Engineer: The target is a RING-type E3 ubiquitin transferase from Brassiceae, possibly just one domain of it.

Target sequence: MMSSQEYTLMERRMAELEEKCRSLQNQQAAVSSPEKEQILTAALSRVDELELQLSETKKTLDEAMARQQELSSYIEKMKKKKKIYFCFQCFGF

Starting minibinder: MSSPEDMPEEILSLIGEAKGDLARIKRIAAAFDDDGDDDERIEEIMALLKRAESNVRKAVRLLKRLMDVDDDDDDD

This is the structural model for those sequences.
Amino acid sequence: MMSSQEYTLMERRMAELEEKCRSLQNQQAAVSSPEKEQILTAALSRVDELELQLSETKKTLDEAMARQQELSSYIEKMKKKKKIYFCFQCFGF
Amino acid sequence: MSSPEDMPEEILSLIGEAKGDLARIKRIAAAFDDDGDDDERIEEIMALLKRAESNVRKAVRLLKRLMDVDDDDDDD
């Protein structure tokens, strides 16, 4: 049979281990809780989605500006041809 | 409001603001393990994310309007 002192010492050791485990769990929770980790992970995932969306938006804008510049150049060419054609008609030859 | 000449510049400005906000979120997230107020950092991240998303949506909406103006000229 364990003595009263041996039983008391074992209880103190068990309480010390329980407190150390609780302290480590609290330390982990203070740095990063499960709820805060989920919020941060979701936010970083959304950041990646928005960065992709921004890249696609920029690419589409660049393509639209290039197409608009090509159309403007083509229209200027057509205006020059139209101007030359009207000049020939005005001279009546 | 924006004319068609000013829309590309406004879209680029919104894109730039959103990219800055996203970069700041990453910087705050990288400092998350420092001894700081995590609740305040999460609140700032969520506010920046909301602002970045709003700016991206506005940029996309303006881009669609820019493209629709070009389509209106060619519609027969």
């Amino acid at each position: 049979m364990m003595s009263s002192q041996e039983y008391t010492l074992m209880e103190r050791r068990m309480a010390e281990l329980e407190e150390k485990c609780r302290s480590l769990q609290n330390q982990q929770a203070a740095v990063s809780s499960p709820e805060k980790e989920q919020i941060l992970t979701a936010a970083l995932s959304r950041v990646d989605e928005l960065e992709l969306q921004l890249s696609e938006t920029k690419k589409t804008l660049d393509e639209a500006m290039a197409r608009q510049q090509e159309l403007s150049s083509y229209i200027e060419k057509m205006k020059k041809k139209k101007k030359i054609y009207f000049c020939f008609q005005c001279f009546g030859f | 409001m924006s004319s068609p000449e000013d829309m590309p510049e406004e879209i680029l400005s919104l894109i730039g603001e959103a990219k800055g906000d996203l970069a700041r979120i990453k910087r705050i997230a990288a400092a998350f393990d420092d001894d700081g107020d995590d609740d305040e950092r999460i609140e700032e991240i969520m506010a920046l994310l909301k602002r970045a998303e709003s700016n991206v949506r506005k940029a996309v909406r303006l881009l669609k309007r820019l493209m629709d103006v070009d389509d209106d000229d060619d519609d027969d």

Every structure and binding effect here is a computer prediction, not a measurement.

Engineer: What do P8S and D37I do to the binder?

Analyst: They are predicted to boost binding. Ser8 keeps proline's contact with target Met65. In the binder's loop, Asp37 has no lasting partner, whereas Ile37 rests against target Lys36 and Glu37. Trading an acid beside a glutamate for a nonpolar group plausibly helps, though neither swap is isolated. Both carry forward in the best design so far.

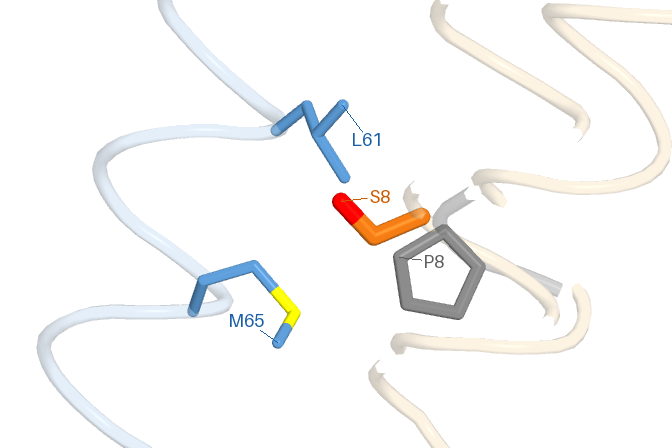
P8S near target Leu61 and Met65, with the old side chain gray, the new one orange and target residues blue. Throughout, dashed lines are the polar contacts of just the one model drawn; the text follows the consensus of the predictions, so the two can differ.

Engineer: What about I37L, D39E and I42G?

Analyst: That design ranks worse. Three binder residues change their hold on target Lys36: Leu37 makes a backbone hydrogen bond in place of packing, Glu39 loses aspartate's salt bridge, and Gly42 loses isoleucine's contact. Glycine also tends to destabilize helices.

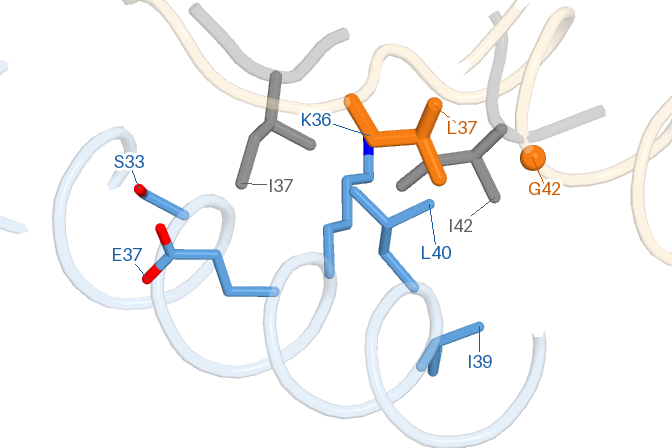
I37L and I42G near target Lys36, Glu37 and Leu40.

Engineer: And I45L with V56A?

Analyst: The ranking holds about level, so neither is kept. Binder residue 45 only grazes target Leu40 and Ala43 either way. Ala56 largely gives up valine's packing on target Leu50, Gln53 and Leu54, perhaps offset by small gains elsewhere.

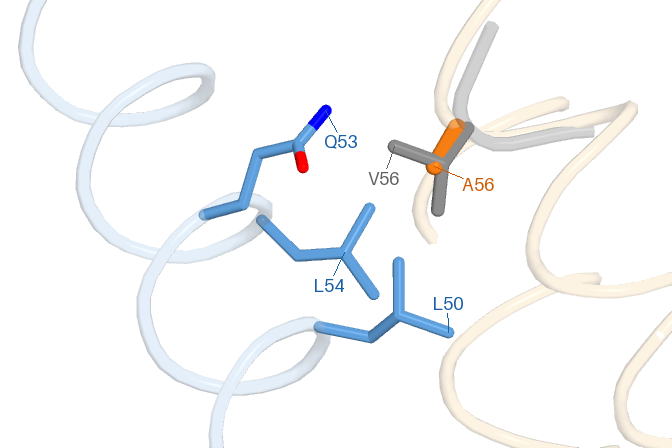
V56A opposite target Leu50, Gln53 and Leu54.

Engineer: How do L66F and D74E fare?

Analyst: Predicted binding is essentially unchanged. The binder's Phe66 settles against target Leu61, Ala64 and Met65, where leucine makes only glancing contact, and residue 74 stays free. Extra contact alone doesn't guarantee a gain.

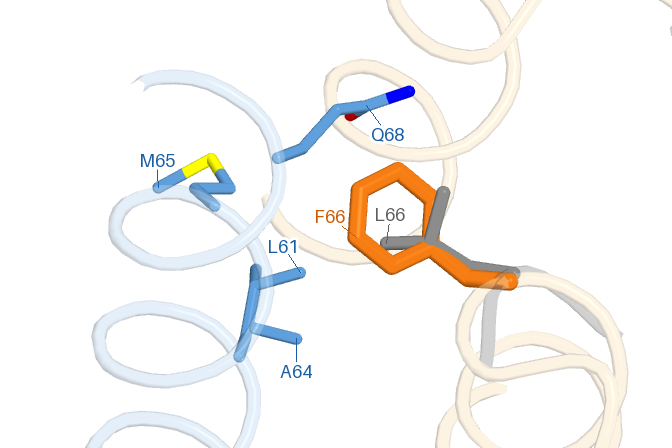
L66F beside target Leu61, Ala64, Met65 and Gln68.

Engineer: Suppose the swaps are D39Y and L63F.

Analyst: They are predicted to diminish binding sharply, and the binder can't be placed reliably. Tyrosine can't reproduce Asp39's salt bridge to target Lys36, and a rigid ring may not fit where Leu63 meets target Thr57, Thr60 and Leu61. Either could be responsible.

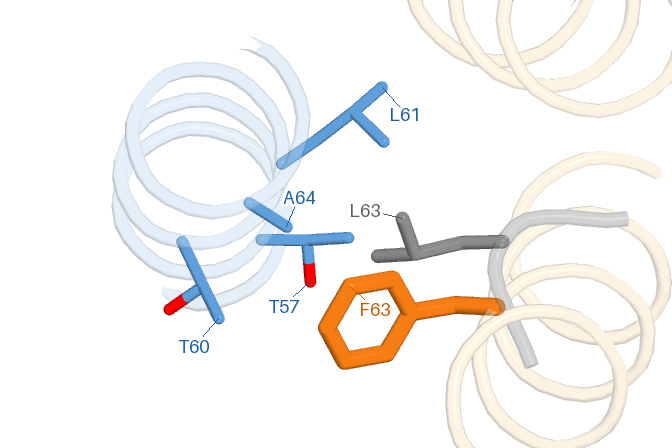
L63F with target Thr57, Thr60, Leu61 and Ala64.

Engineer: What happens with L22K, A52G and L63F?

Analyst: This ranks far worse, again without a dependable structure. The binder's Leu22 normally lies against target Val47, Leu50 and Glu51, a largely nonpolar spot that may resist a charge. Gly52 could loosen the binder's second helix. L63F, common to both collapses, is suspect but never appears alone.

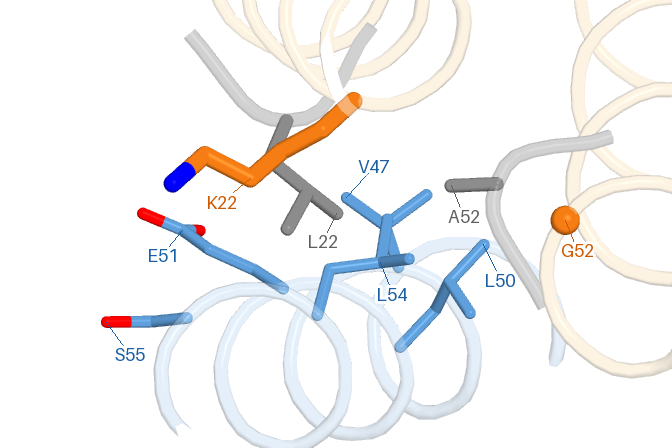
L22K and A52G near target Val47, Leu50, Glu51 and Leu54.

Engineer: Where do K19R, D70I and D73I land?

Analyst: The design ranks better, becoming the best design so far with all three. Ile70 gives up aspartate's hydrogen bond to target Gln68 but packs against both Ala64 and Gln68. Ile73 brushes target Leu71 and Ile75, and the binder's Asp74 now meets Leu71. Arg19 only skims the target. The likely benefit is a longer nonpolar face on the binder's acidic tail.

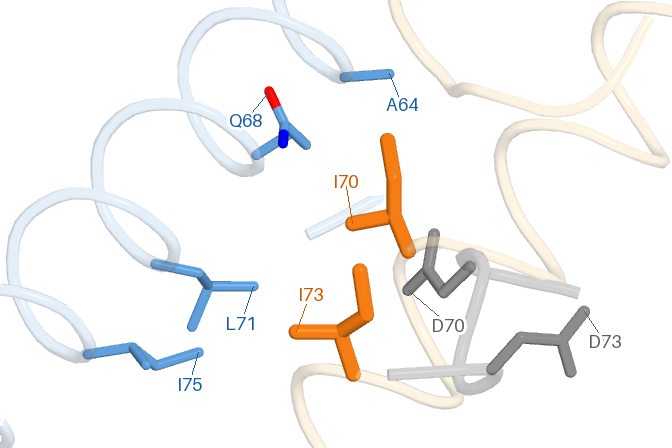
D70I and D73I by target Ala64, Gln68, Leu71 and Ile75, with the old binder overlaid on the new pose.

Engineer: What comes of E5F, L22R and K64F?

Analyst: Together they are predicted to diminish binding. Arg22 forms a salt bridge with target Glu51, as does the binder's Arg19, but leucine's contact with target Leu50 and the binder's Lys26 bridge both disappear. The phenylalanines add little contact. With the lysine result, this suggests position 22 prefers a nonpolar residue.

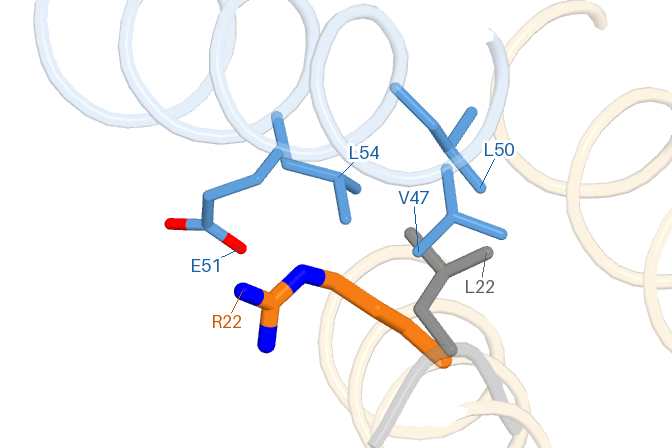
L22R among target Val47, Leu50, Glu51 and Leu54.

Engineer: And E53D with M67R?

Analyst: They rank about the same. Asp53 exchanges glutamate's packing on target Leu50 for contact with Met14 and a salt bridge to Arg46, while the binder's Arg67 leans on target Thr60. Either acid seems acceptable at 53.

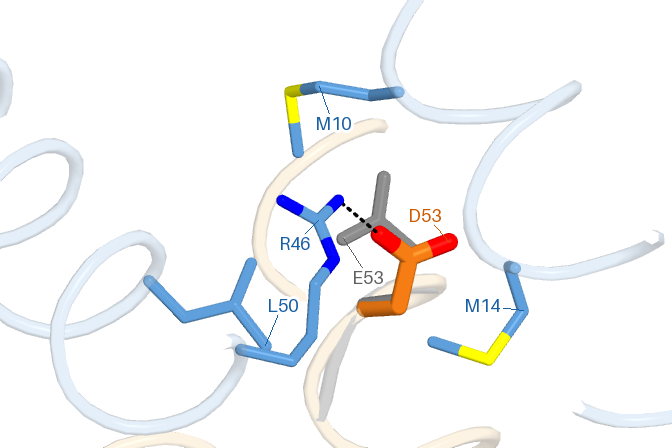
E53D near target Met14, Arg46 and Leu50, with the old binder overlaid on the new pose.

Engineer: How about L49F and D74N?

Analyst: Binding is predicted to diminish greatly. The binder's Leu49 sits against target Ala43 and Arg46, whereas Phe49 leaves Ala43 for Arg46 and Leu50, perhaps because the ring is too bulky. Asn74 keeps aspartate's contact with target Leu71, making L49F the likelier cause.

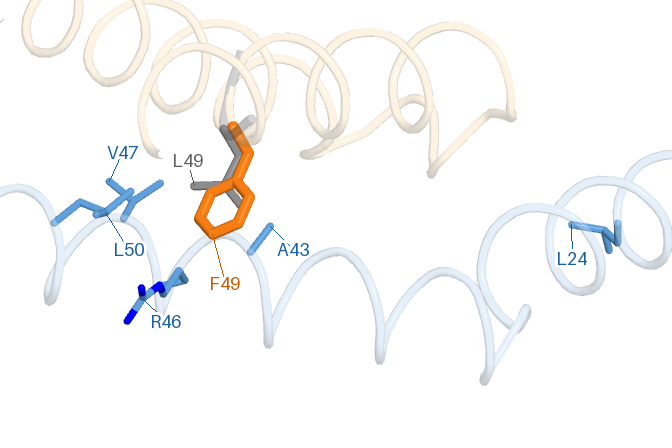
L49F beside target Ala43, Arg46, Val47 and Leu50.

Engineer: What do E5I, E43F and K50M bring?

Analyst: No appreciable change in rank. Unlike the charged originals, the binder's Phe43 reaches target Cys21, Leu24 and Gln25, and Met50 reaches Met14 and Glu18. Ile5 stays peripheral. Touching this earlier stretch of the target brings no evident reward.

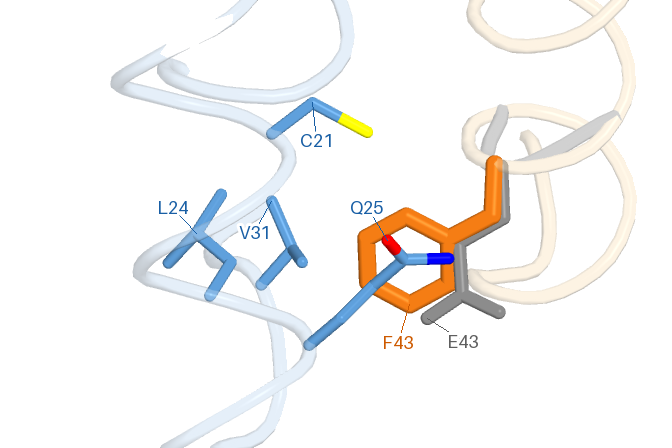
E43F near target Cys21, Leu24 and Gln25, with the old binder overlaid on the new pose.

Engineer: And E43A with K64G?

Analyst: Predicted binding stays about where it is. Neither binder position holds a steady target contact before or after, which probably explains the tolerance.

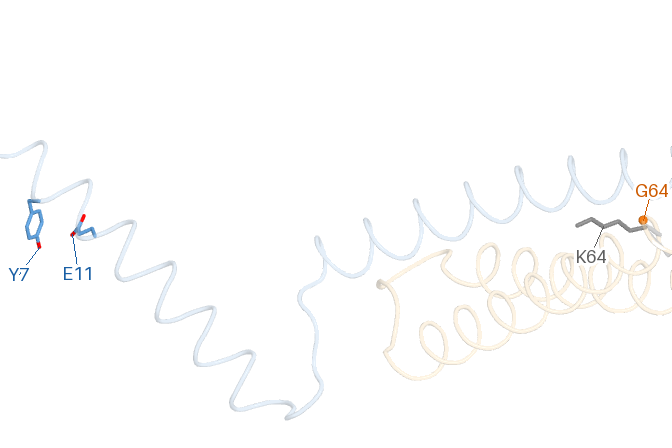
K64G with target Tyr7 and Glu11.

Engineer: What is the effect of I25A, A29K and F32Y?

Analyst: The design ranks worse. Ala25 loses isoleucine's contact with target Val47, and Tyr32 loses phenylalanine's with Leu40. Lys29 touches target Leu40 as well as Leu44, but brings a charge to a greasy patch. The binder's Ile37 also lets go. Weakened nonpolar packing is a reasonable explanation.

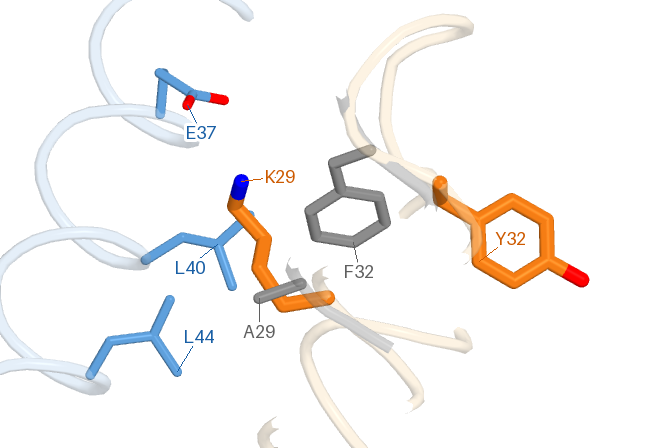
A29K and F32Y near target Glu37, Leu40 and Leu44.

Engineer: What about R57K, K58Q and D74N?

Analyst: These rank level with the best design so far. Binder positions 57 and 58 stay unengaged, and Asn74 still meets target Leu71. Tolerating D74N here strengthens the case against L49F.

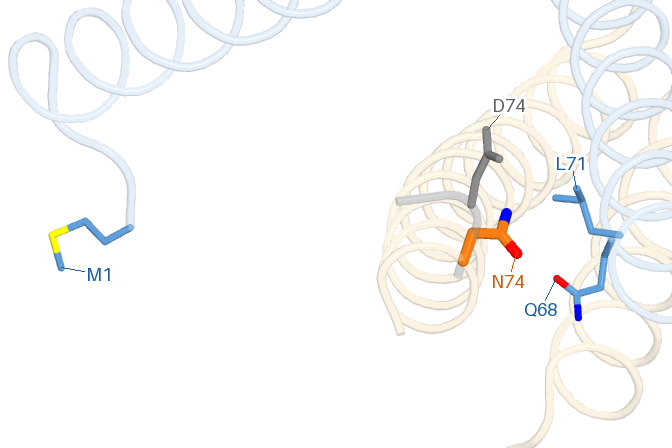
D74N near target Gln68 and Leu71.

Engineer: How does the binder take E53L and I70E?

Analyst: They are predicted to diminish binding substantially. Leu53 leaves target Leu50 for Glu18 and Cys21. Glu70 retains little of isoleucine's packing on target Ala64 and Gln68, and the binder's Asp74 loses Leu71. A loosened tail and an altered fit could both contribute.

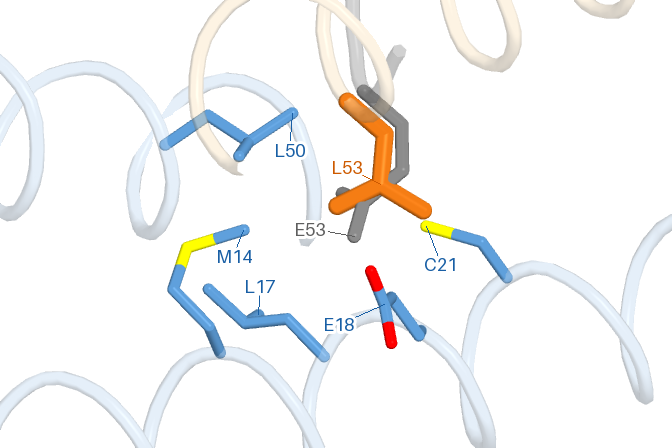
E53L with target Glu18, Cys21 and Leu50.

Engineer: And P4V, V56T and K64D?

Analyst: The ranking hardly moves. The binder's Val4 adds target Met65 to proline's Gln68 contact. Thr56, shaped much like valine, keeps target Gln53 and Leu54 and adds Leu50. Asp64 remains free.

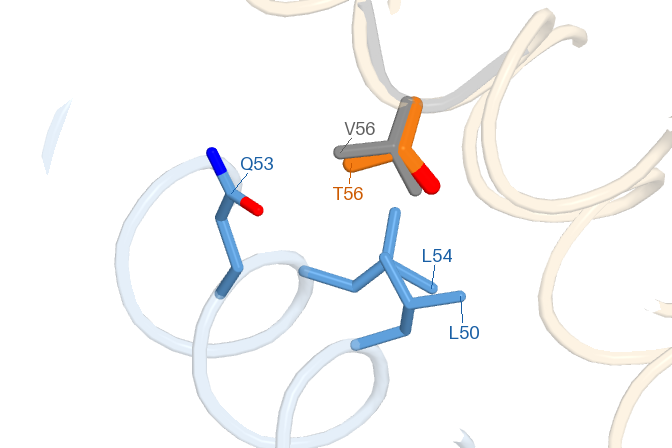
V56T against target Leu50, Gln53 and Leu54, with the old binder overlaid on the new pose.

Engineer: What follows from L12F, E43M and K58S?

Analyst: Little difference in predicted binding. The binder's Phe12 keeps leucine's contact with target Lys58 but loses Leu61, apparently an affordable loss. The other two swaps sit clear of the target.

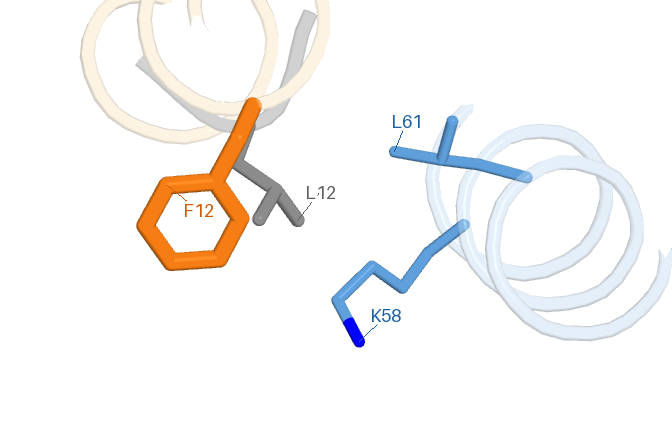
L12F beside target Lys58 and Leu61.

Engineer: And I37M, K50R and D74T?

Analyst: This round ranks about even. The binder's Met37 moves from target Lys36 and Glu37 onto Leu40, another berth for a nonpolar chain. Arg50 stays free, and Thr74 preserves the contact with target Leu71.

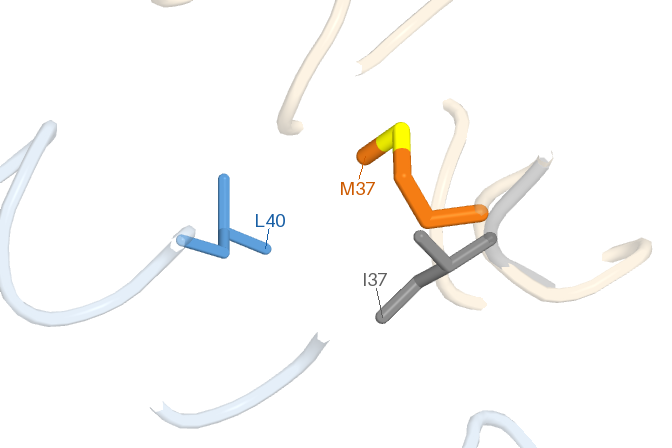
I37M next to target Leu40, with the old binder overlaid on the new pose.

Engineer: Which design is best overall?

Analyst: The one from round seven, carrying P8S, D37I, K19R, D70I and D73I. It ranks far better than the start, with a confidently predicted interface.

Its sequence: MSSPEDMSEEILSLIGEARGDLARIKRIAAAFDDDGIDDERIEEIMALLKRAESNVRKAVRLLKRLMDVIDDIDDD

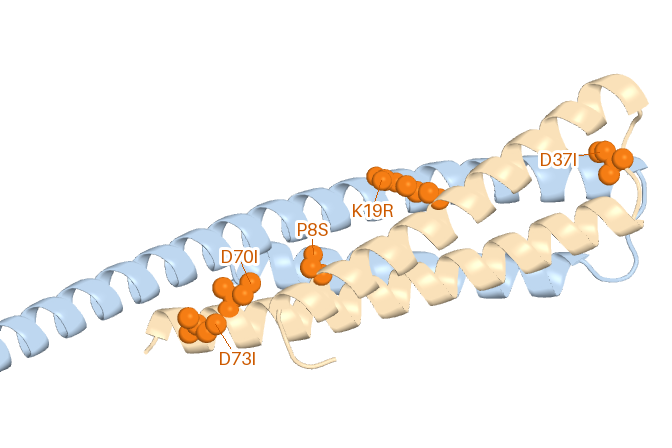
The final complex, target pale blue and binder pale orange, with side chains that differ from the start as orange spheres.

Engineer: So what does this target want from a binder?

Analyst: The predictions favor two helices laying nonpolar side chains along the target's helical face, from Lys36 to about Leu71. On the binder's first helix, Phe32 and Ala29 cover target Leu40 and Leu44, Ile25 and Leu22 cover Val47, and Ala18, Ile15, Leu12 and Ile11 continue from Leu54 to Leu61. On the second, they favor leucine at 49, by target Ala43, and at 63, by Thr60, plus an acid at 53. Isoleucine or methionine suits loop position 37, and isoleucine suits 70. The binder's Asp39 and Lys26 supply salt bridges to target Lys36 and Glu51.

Though swaps always come in groups, the predictions argue against phenylalanine at binder positions 49 and 63, positive charge at 22, an acid at 70, and stripping the side chains at 25 or 42. Binder positions 43, 50, 58, 64 and 74 appear forgiving.